Interviewer: What surface does this antibody Fv cover on its target, a cupin type-2 domain-containing protein from Alphaproteobacteria?

The target is: MKAERKREPVKDASHLYEVERRAYHLERPGFRIAELQLSPTQKVPWHSHSNISDTFYVLQGTMRLFLQEPKQEVILQPGESFVAAIGRPHLVTNGGQTSLTFLIMQGVGEYDYVPLV

The starting Fv is: VH: QVQLQESGPGLVKPSETLSLTCTVSGGSISNSFLSWIRQPPGKGLEWIGYIFVSGRSAYNPSLKSRVTISVDTAKNQFSLNLNSVTAADTAVYYCARWWLPDGSSRRPQDSPEVWGQGTPVTVSS VL: DIVMTQSPLSLPVTPGEPASMSCRSSQSLLDSKGDIDSDWYLQKPGQSPQLLIYLILVQASGVSDRFSGSGSGTNFTLKISRVEAEDVGVYYCMQTFKDVSTFGPGTKVDIK

Backbone model:
């Protein structure tokens, strides 16, 4: 199940959703490491990336990650990771009752954010 | 397979408290949002609220002053108390469980939400 | 106050044809960034509601891929790519914002 229309890609998605905390640990051409902290109700909305993959690594709390193409639901505890491949739609949610803190290692390639909702 | 069954009195007098219990079988109520929903005769669904065992809860603002949802983990049950009922509270009452898998359940195969069959409640003198 | 609408309230359908319905709330989202979820339920005659779509896009387990969800902001859509006779019933959307859920009034789907 793929969205019937694509939204315009953006280069900076930080204004498209709210988080408790965001930090960047490394930024280089084609690669970055971001840290996000989500409350139990905050999400990174459904989106994809045209040229890079996301590697999620959970630091604290529980991540509940939803993917399409194919449909998949992944639960990550601290120390666990998962790769959302290039172009793969995904939604990041907090799967627990306390704050979720995680790293997103993004690359290698030109970053964009393709909103799907 | 997880199954939910509502129980309680089918007739309640005005001004009294409506008390219903949902019994869950085939699975634990842990790691679950435990919800109550109602449907007045011939009308649509109305969300009442939920509780999570750790104490997180939310209620429909129009009902919040009269409603309490509680959990009995030892009996694998959760309950609805609705105070000071009137005829407007006549409805079929449903319980529902939305399961939040932990790290040991990495491939959930079942629908995340299961409903009970519903129990009709009439408020009448 | 949040007012939920569904359109249409009554939807006569022909088996084999596509169908579409929508759900909207009166809540302004200019200051709410990606926080509203939309779920869709089907209540077949004489049955409890069953979940079809959650988190806007995700089909519930066992639900046909004929059903799809879309939308953003306060406006969400359920589509049936090919209607079947078993699809008859009332379709409810439910929007969730900051842990509080609200059902729409329902769209009644019947065979023409």

Designer: It covers several strands and adjoining loops, mixing hydrophobic and charged side chains. All structures and outcomes here come from computation, not experiment. Binder residues carry H: or L: for heavy or light chain, target residues have no prefix, and numbering is sequential along each chain.

Interviewer: We begin with H:F52I, H:V53T, H:P101V and H:G103P. H:Phe52 rests on Gln97, H:Val53 has no steady partner, H:Pro101 lies against Arg64 and Ile75, and H:Gly103 grazes Ile75 and Gln77. Will the target be bound less tightly?

Designer: No, more tightly, by prediction, and all four carry forward. H:Ile52 touches Pro40 and Gln97, while H:Thr53 brushes Gln97. H:Val101 sits against Thr62, Ile75 and Gly95, pairing backbones with Gly95, and H:Pro103 makes a backbone hydrogen bond to Gln77. H:Asn31 and H:Ser54 gain bonds to Gln97. Replacing H:Pro101 frees a backbone NH, which may help, though no substitution is isolated.

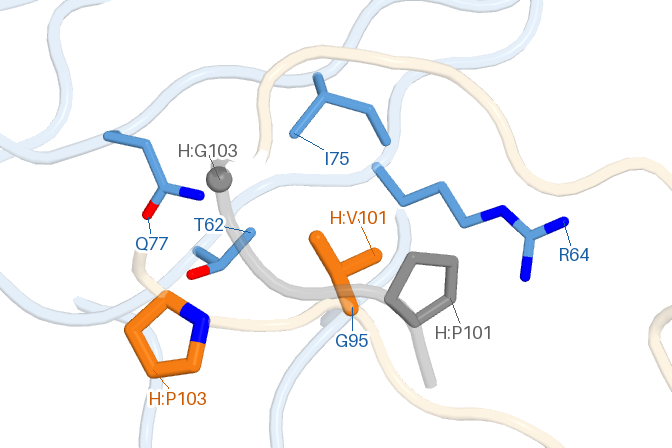
H:P101V and H:G103P near Thr62, Ile75, Gln77 and Gly95, with old side chains gray (overlaid on the new pose), new ones orange and target residues blue. Only one of the repeated predictions is pictured each time, with dashes for its possible hydrogen bonds; a bond that most other predictions lack is treated as absent in the text.

Interviewer: Take H:Y50L, H:L100A, H:P108Q and H:Q109R. H:Leu100 lies along Gly95, Gly96 and Gln97, and H:Pro108 against Glu73, while H:Tyr50 skims Thr41 and H:Gln109 skims Arg64. What is the effect on affinity?

Designer: Predicted affinity decreases sharply. H:Ala100 keeps only Gln97, H:Gln108 merely brushes Arg64, Glu73 and Ile75, and the other two lack steady contacts. The binder shifts, losing contacts with Pro40 and Thr41. Reduced packing by CDR-H3 may contribute.

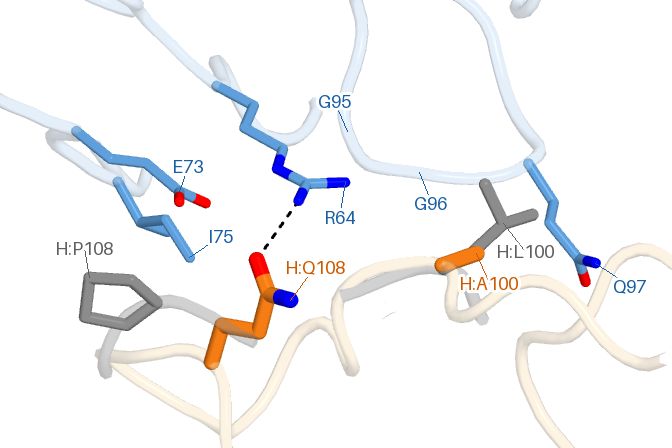
H:L100A and H:P108Q with Arg64, Glu73, Ile75 and Gly95 to Gln97.

Interviewer: In H:I52F, H:W98E and H:R106K, the old residues respectively touch Pro40 and Gln97, graze Arg64, and form a salt bridge with Glu80. How does this variant compare with the best design so far?

Designer: It falls far short in predicted affinity, with no reliable pose to show new contacts. Lysine keeps the charge but may not reach Glu80 as arginine does, and losing the bulky tryptophan could unsettle CDR-H3.

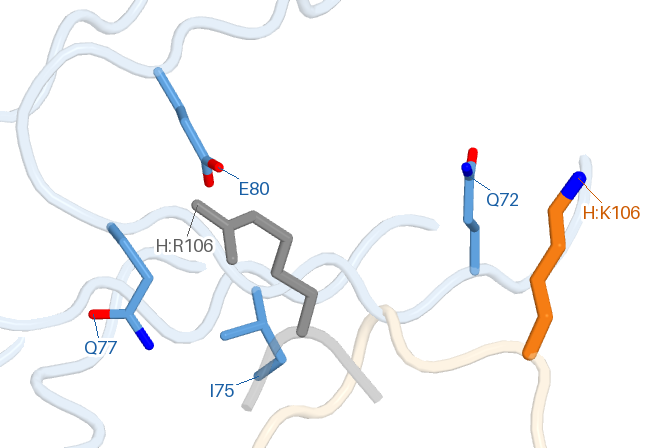
H:R106K overlaid on the earlier pose, near Gln77 and Glu80.

Interviewer: Consider H:F33L, H:Y50F and L:I56M. H:Phe33 presses on Thr41, which H:Tyr50 only skims, and L:Ile56 meets Val117. If these were the only differences, would binding remain the same?

Designer: No, it is predicted to decrease greatly, and the binder cannot be placed with confidence. The substitutions look conservative, and the old contacts do not explain so large a loss.

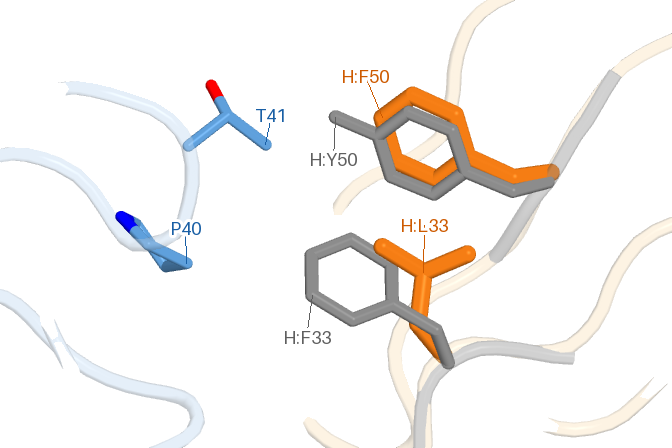
H:F33L and H:Y50F overlaid on the earlier pose, beside Pro40 and Thr41.

Interviewer: Suppose H:T53G, H:R56H, H:S105G and L:D99T are present. H:Thr53 brushes Gln97, H:Arg56 rests on Pro40, H:Ser105 has a backbone bond to Gln77, and L:Asp99 hydrogen-bonds to Thr41. Does this become a poorer binder?

Designer: Yes, a much poorer one in the prediction, with no dependable pose. Two new glycines may loosen the loops, while the other changes could weaken the hold on Pro40 and Thr41.

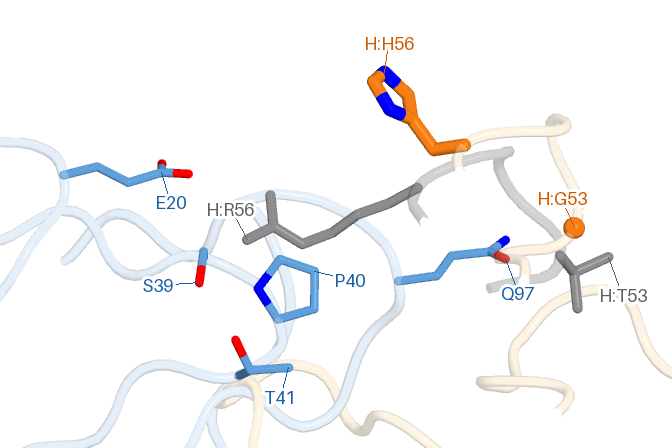
H:R56H and H:T53G overlaid on the earlier pose, near Pro40, Thr41 and Gln97.

Interviewer: This round brings H:T53S, H:V101D, H:S105K and L:G34Q. H:Thr53 grazes Gln97, H:Val101 fits against Thr62, Ile75 and Gly95, H:Ser105 bonds to Gln77, and L:Gly34 skims Leu16 and Tyr17. Harmful or helpful?

Designer: Harmful, as modelled, despite new bonds. H:Ser53 bonds to Gln97, H:Asp101 forms a salt bridge with Arg64, and L:Gln34 bonds to Arg7 and the Leu16 backbone. The backbone bonds to Gly95 and Gln77 survive, but that from H:Ser54 to Gln97 goes. Aspartate gives up the packing on Thr62 and Gly95, and holding its charge beside Ile75 may cost more than the bridge returns.

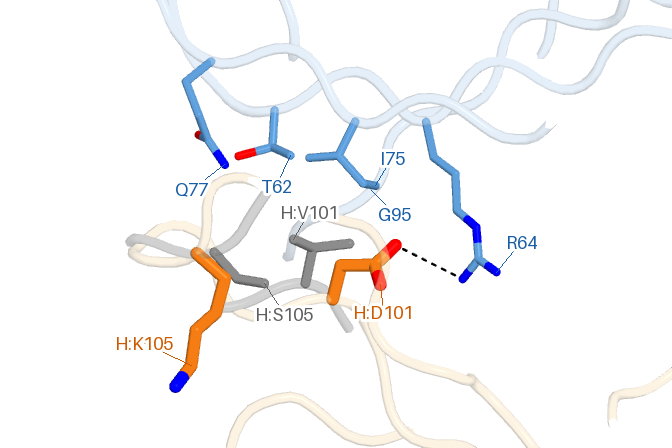
H:V101D and H:S105K with Thr62, Arg64, Ile75, Gln77 and Gly95.

Interviewer: Now H:D102Q, H:S105W, H:R106N and L:D37P. H:Asp102 brushes Gln77 and H:Ser105 bonds to it, while H:Arg106 pairs with Glu80 and L:Asp37 with Lys43. Will the target be held less tightly?

Designer: Yes, far less tightly, by prediction, and no trustworthy pose emerges. Removing the binder's charge from two salt bridges is a plausible cause.

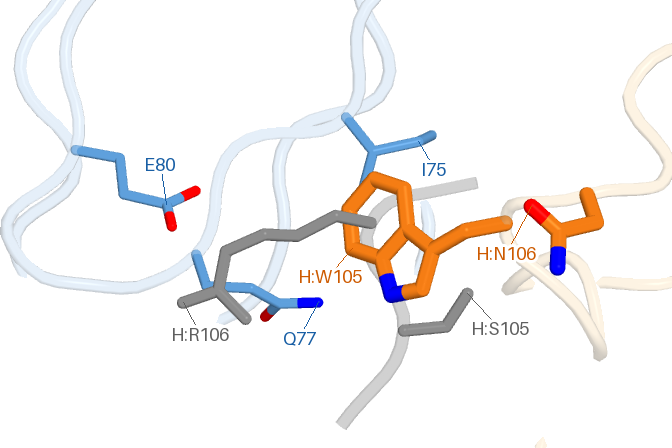
H:S105W and H:R106N overlaid on the earlier pose, near Ile75, Gln77 and Glu80.

Interviewer: Evaluate H:V101T, H:R106Y, L:D37W and L:L57W. H:Val101 contacts Thr62, Ile75 and Gly95, H:Arg106 and L:Asp37 make those same bridges, and L:Leu57 lies against Trp46 and Val117.

Designer: Computed affinity drops steeply, leaving the placement uncertain. Both charges are gone again, and three large aromatic side chains may crowd the interface.

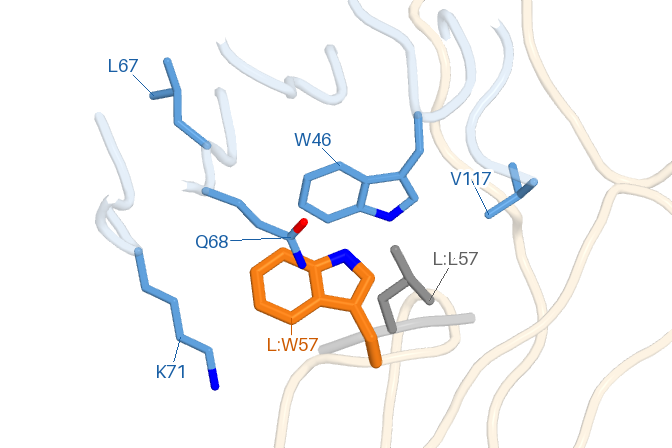
L:L57W overlaid on the earlier pose, near Trp46, Lys71 and Val117.

Interviewer: Next are H:S105I, L:D37S, L:Y54L and L:L57R. H:Ser105 bonds to Gln77, L:Asp37 pairs with Lys43, L:Tyr54 leans on Phe66, and L:Leu57 on Trp46 and Val117. How does the variant compare?

Designer: It falls far below the best design so far in predicted affinity, without a credible pose. The Lys43 bridge loses its partner, and arginine probably suits the hydrophobic Trp46 and Val117 poorly.

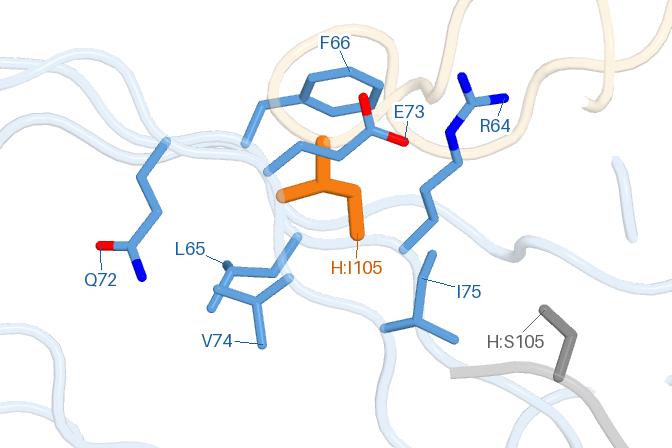
H:S105I overlaid on the earlier pose, with Arg64, Phe66, Glu73 and Ile75.

Interviewer: Take H:S54Y, H:D102S, H:R106P and L:I56V. H:Ser54 hydrogen-bonds to Gln97, H:Asp102 grazes Gln77, H:Arg106 bridges to Glu80, and L:Ile56 touches Val117. Would binding stay the same?

Designer: No, a large decrease is expected. H:Tyr54 only brushes Gln97, H:Ser102 has no steady partner, and H:Pro106 skims Glu73 and Ile75, though L:Val56 keeps Val117. H:Ile52 and H:Leu100 also lose packing. The missing Gln97 bonds and Glu80 bridge likely contribute.

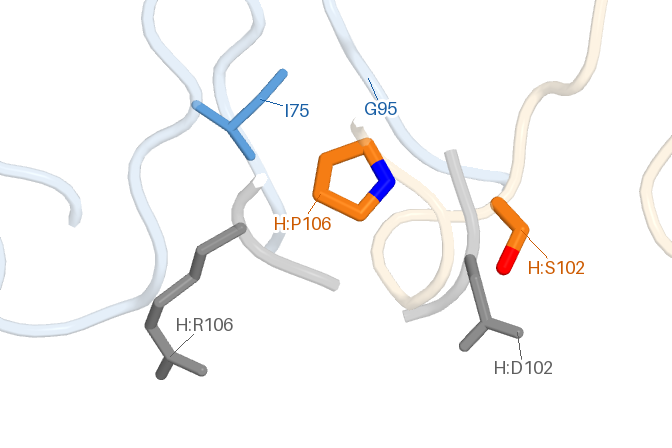
H:R106P and H:D102S near Ile75 and Gly95, with the old binder overlaid on the new pose.

Interviewer: Suppose we have H:D102S, H:R106K, L:K98E and L:D99I. H:Asp102 skims Gln77, H:Arg106 pairs with Glu80, L:Lys98 pairs with Glu18, and L:Asp99 bonds to Thr41. Is this a poorer binder?

Designer: Yes, it is predicted to be far poorer, and its position is unresolved. Glutamate would probably repel Glu18, and isoleucine's side chain cannot hydrogen-bond to Thr41.

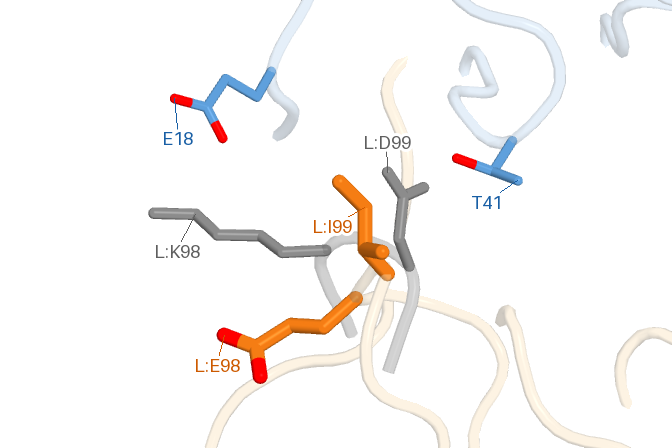
L:D99I and L:K98E overlaid on the earlier pose, beside Glu18 and Thr41.

Interviewer: This round has H:L100T, L:D35L and L:Y54F. H:Leu100 covers Gly95 to Gln97, L:Asp35 grazes Leu16 and Tyr17, and L:Tyr54 rests on Phe66. Do they harm or help the complex?

Designer: Neither; the prediction is roughly neutral, and they are not kept. H:Thr100 retains only Gly96, L:Leu35 settles against Tyr17 and Pro45, and L:Phe54 still meets Phe66. Packing gained by the light chain may offset what the heavy chain loses.

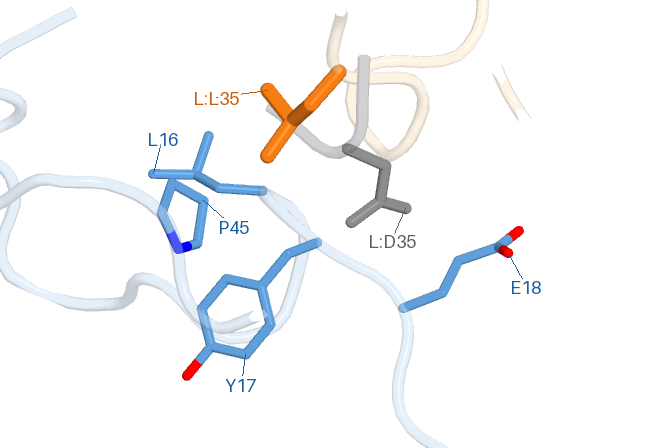
L:D35L with Leu16, Tyr17, Glu18 and Pro45.

Interviewer: Consider H:N31H, H:S105V, L:L55M and L:V58F. H:Asn31 bonds to Gln97 and H:Ser105 to Gln77. L:Leu55 nestles among Lys43, Phe66, Leu91 and Thr93, with a backbone bond to Trp46, and L:Val58 touches Phe66. Will binding be less tight?

Designer: Yes, much less tight, as computed, with no convincing pose. The surface around Phe66 may fit leucine and valine too closely to accept other shapes, though the heavy-chain changes could also matter.

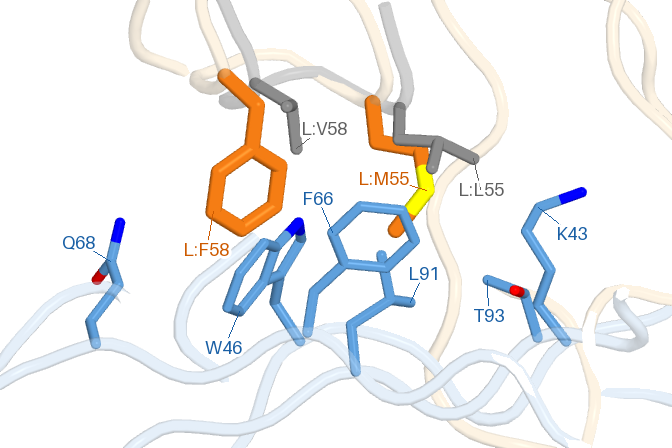
L:L55M and L:V58F overlaid on the earlier pose, near Trp46, Phe66, Leu91 and Thr93.

Interviewer: Now H:I52F, H:W99R and L:G34F. H:Ile52 contacts Pro40 and Gln97, H:Trp99 brushes Arg64, and L:Gly34 skims Leu16 and Tyr17. What happens to affinity?

Designer: Predicted affinity increases, and all three carry forward. H:Phe52 spans Pro40, Thr41 and Gln97, while H:Arg99 has no steady contact. L:Phe34 lies against Arg7 and Leu16 and pairs backbones with Leu16. Elsewhere, H:Asp102 bonds to Gln77 and L:Tyr54 to Arg64, though H:Phe33 leaves Thr41 and H:Leu100 leaves Gly95. Added aromatic packing may explain the gain, but H:Phe52 and the Leu16 backbone bond each also appear in a losing variant, so neither guarantees it.

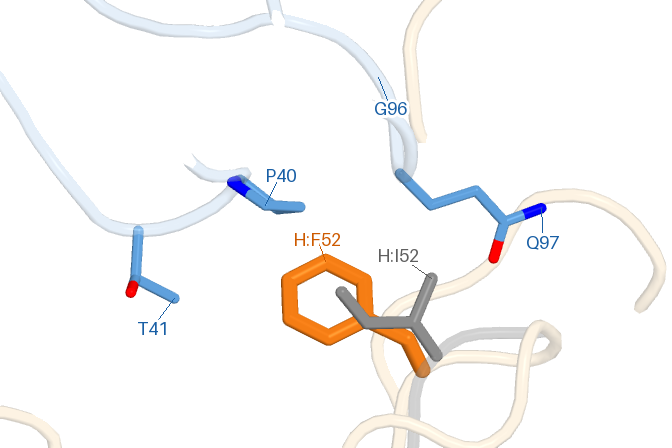
H:I52F with Pro40, Thr41, Gly96 and Gln97.

Interviewer: Take H:S54D, H:W98Y, H:L100Q and L:F34G. H:Ser54 bonds to Gln97, H:Trp98 grazes Arg64, H:Leu100 covers Gly96 and Gln97, and L:Phe34 holds Arg7 and Leu16. How does this compare with the best design so far?

Designer: It falls far short in predicted affinity and adopts a different pose. None of the three new heavy-chain residues keeps a steady contact, and L:Gly34 only brushes Lys43 and Pro45. Losing footholds on both chains probably displaces the binder.

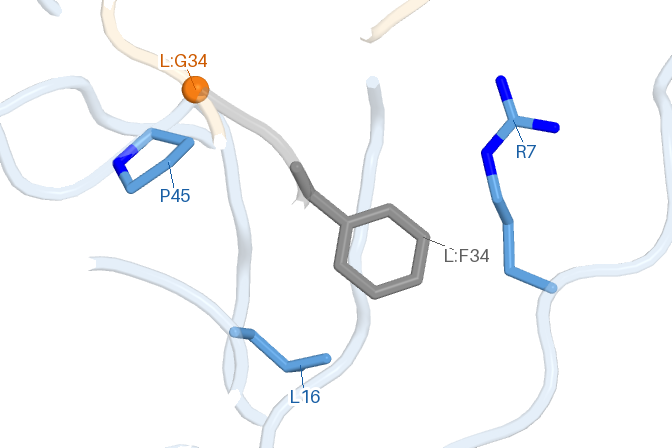
L:F34G with Arg7, Leu16 and Pro45.

Interviewer: Which design is best overall?

Designer: The one from round fourteen, predicted to bind far better than the start. It carries H:V53T, H:W99R, H:P101V, H:G103P and L:G34F, with H:Phe52 restored.

Its sequence is: VH: QVQLQESGPGLVKPSETLSLTCTVSGGSISNSFLSWIRQPPGKGLEWIGYIFTSGRSAYNPSLKSRVTISVDTAKNQFSLNLNSVTAADTAVYYCARWRLVDPSSRRPQDSPEVWGQGTPVTVSS VL: DIVMTQSPLSLPVTPGEPASMSCRSSQSLLDSKFDIDSDWYLQKPGQSPQLLIYLILVQASGVSDRFSGSGSGTNFTLKISRVEAEDVGVYYCMQTFKDVSTFGPGTKVDIK

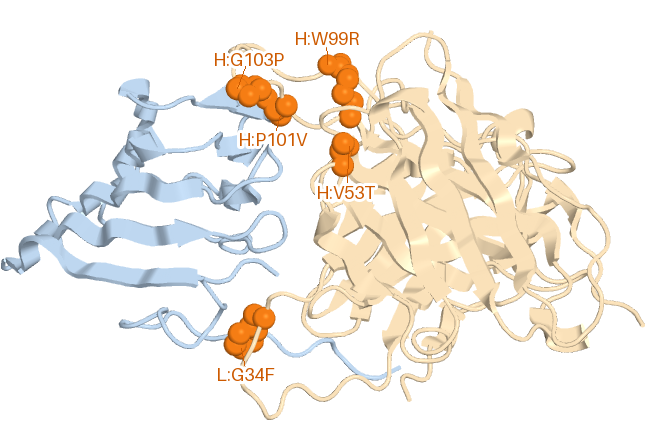
The whole final complex, with the target pale blue, the binder pale orange and side chains that differ from the start as orange spheres.

Interviewer: What does this target want from a binder?

Designer: The substitutions come in groups, so individual preferences are inferences. The predictions favor hydrophobic packing: H:Val101 against Thr62 and Ile75, L:Phe34 against Arg7 and Leu16, phenylalanine or isoleucine at H:52 over Pro40, and branched aliphatic side chains from L:Leu55 to L:Val58 across Trp46, Phe66, Leu91 and Val117.

Around that packing, they favor backbone bonds to Gly95, Gln77 and Leu16, small polar residues such as H:Ser54 beside Gln97, and L:Asp99 at Thr41. They also favor three charge pairs: H:Arg106 with Glu80, L:Asp37 with Lys43, and L:Lys98 with Glu18.

They disfavor combinations that disturb those pairs, even with lysine at H:106, or that put charge at H:101 or L:57, add bulk at H:54, or strip packing from H:100 without compensation. Extra polar contacts alone do not ensure tighter predicted binding.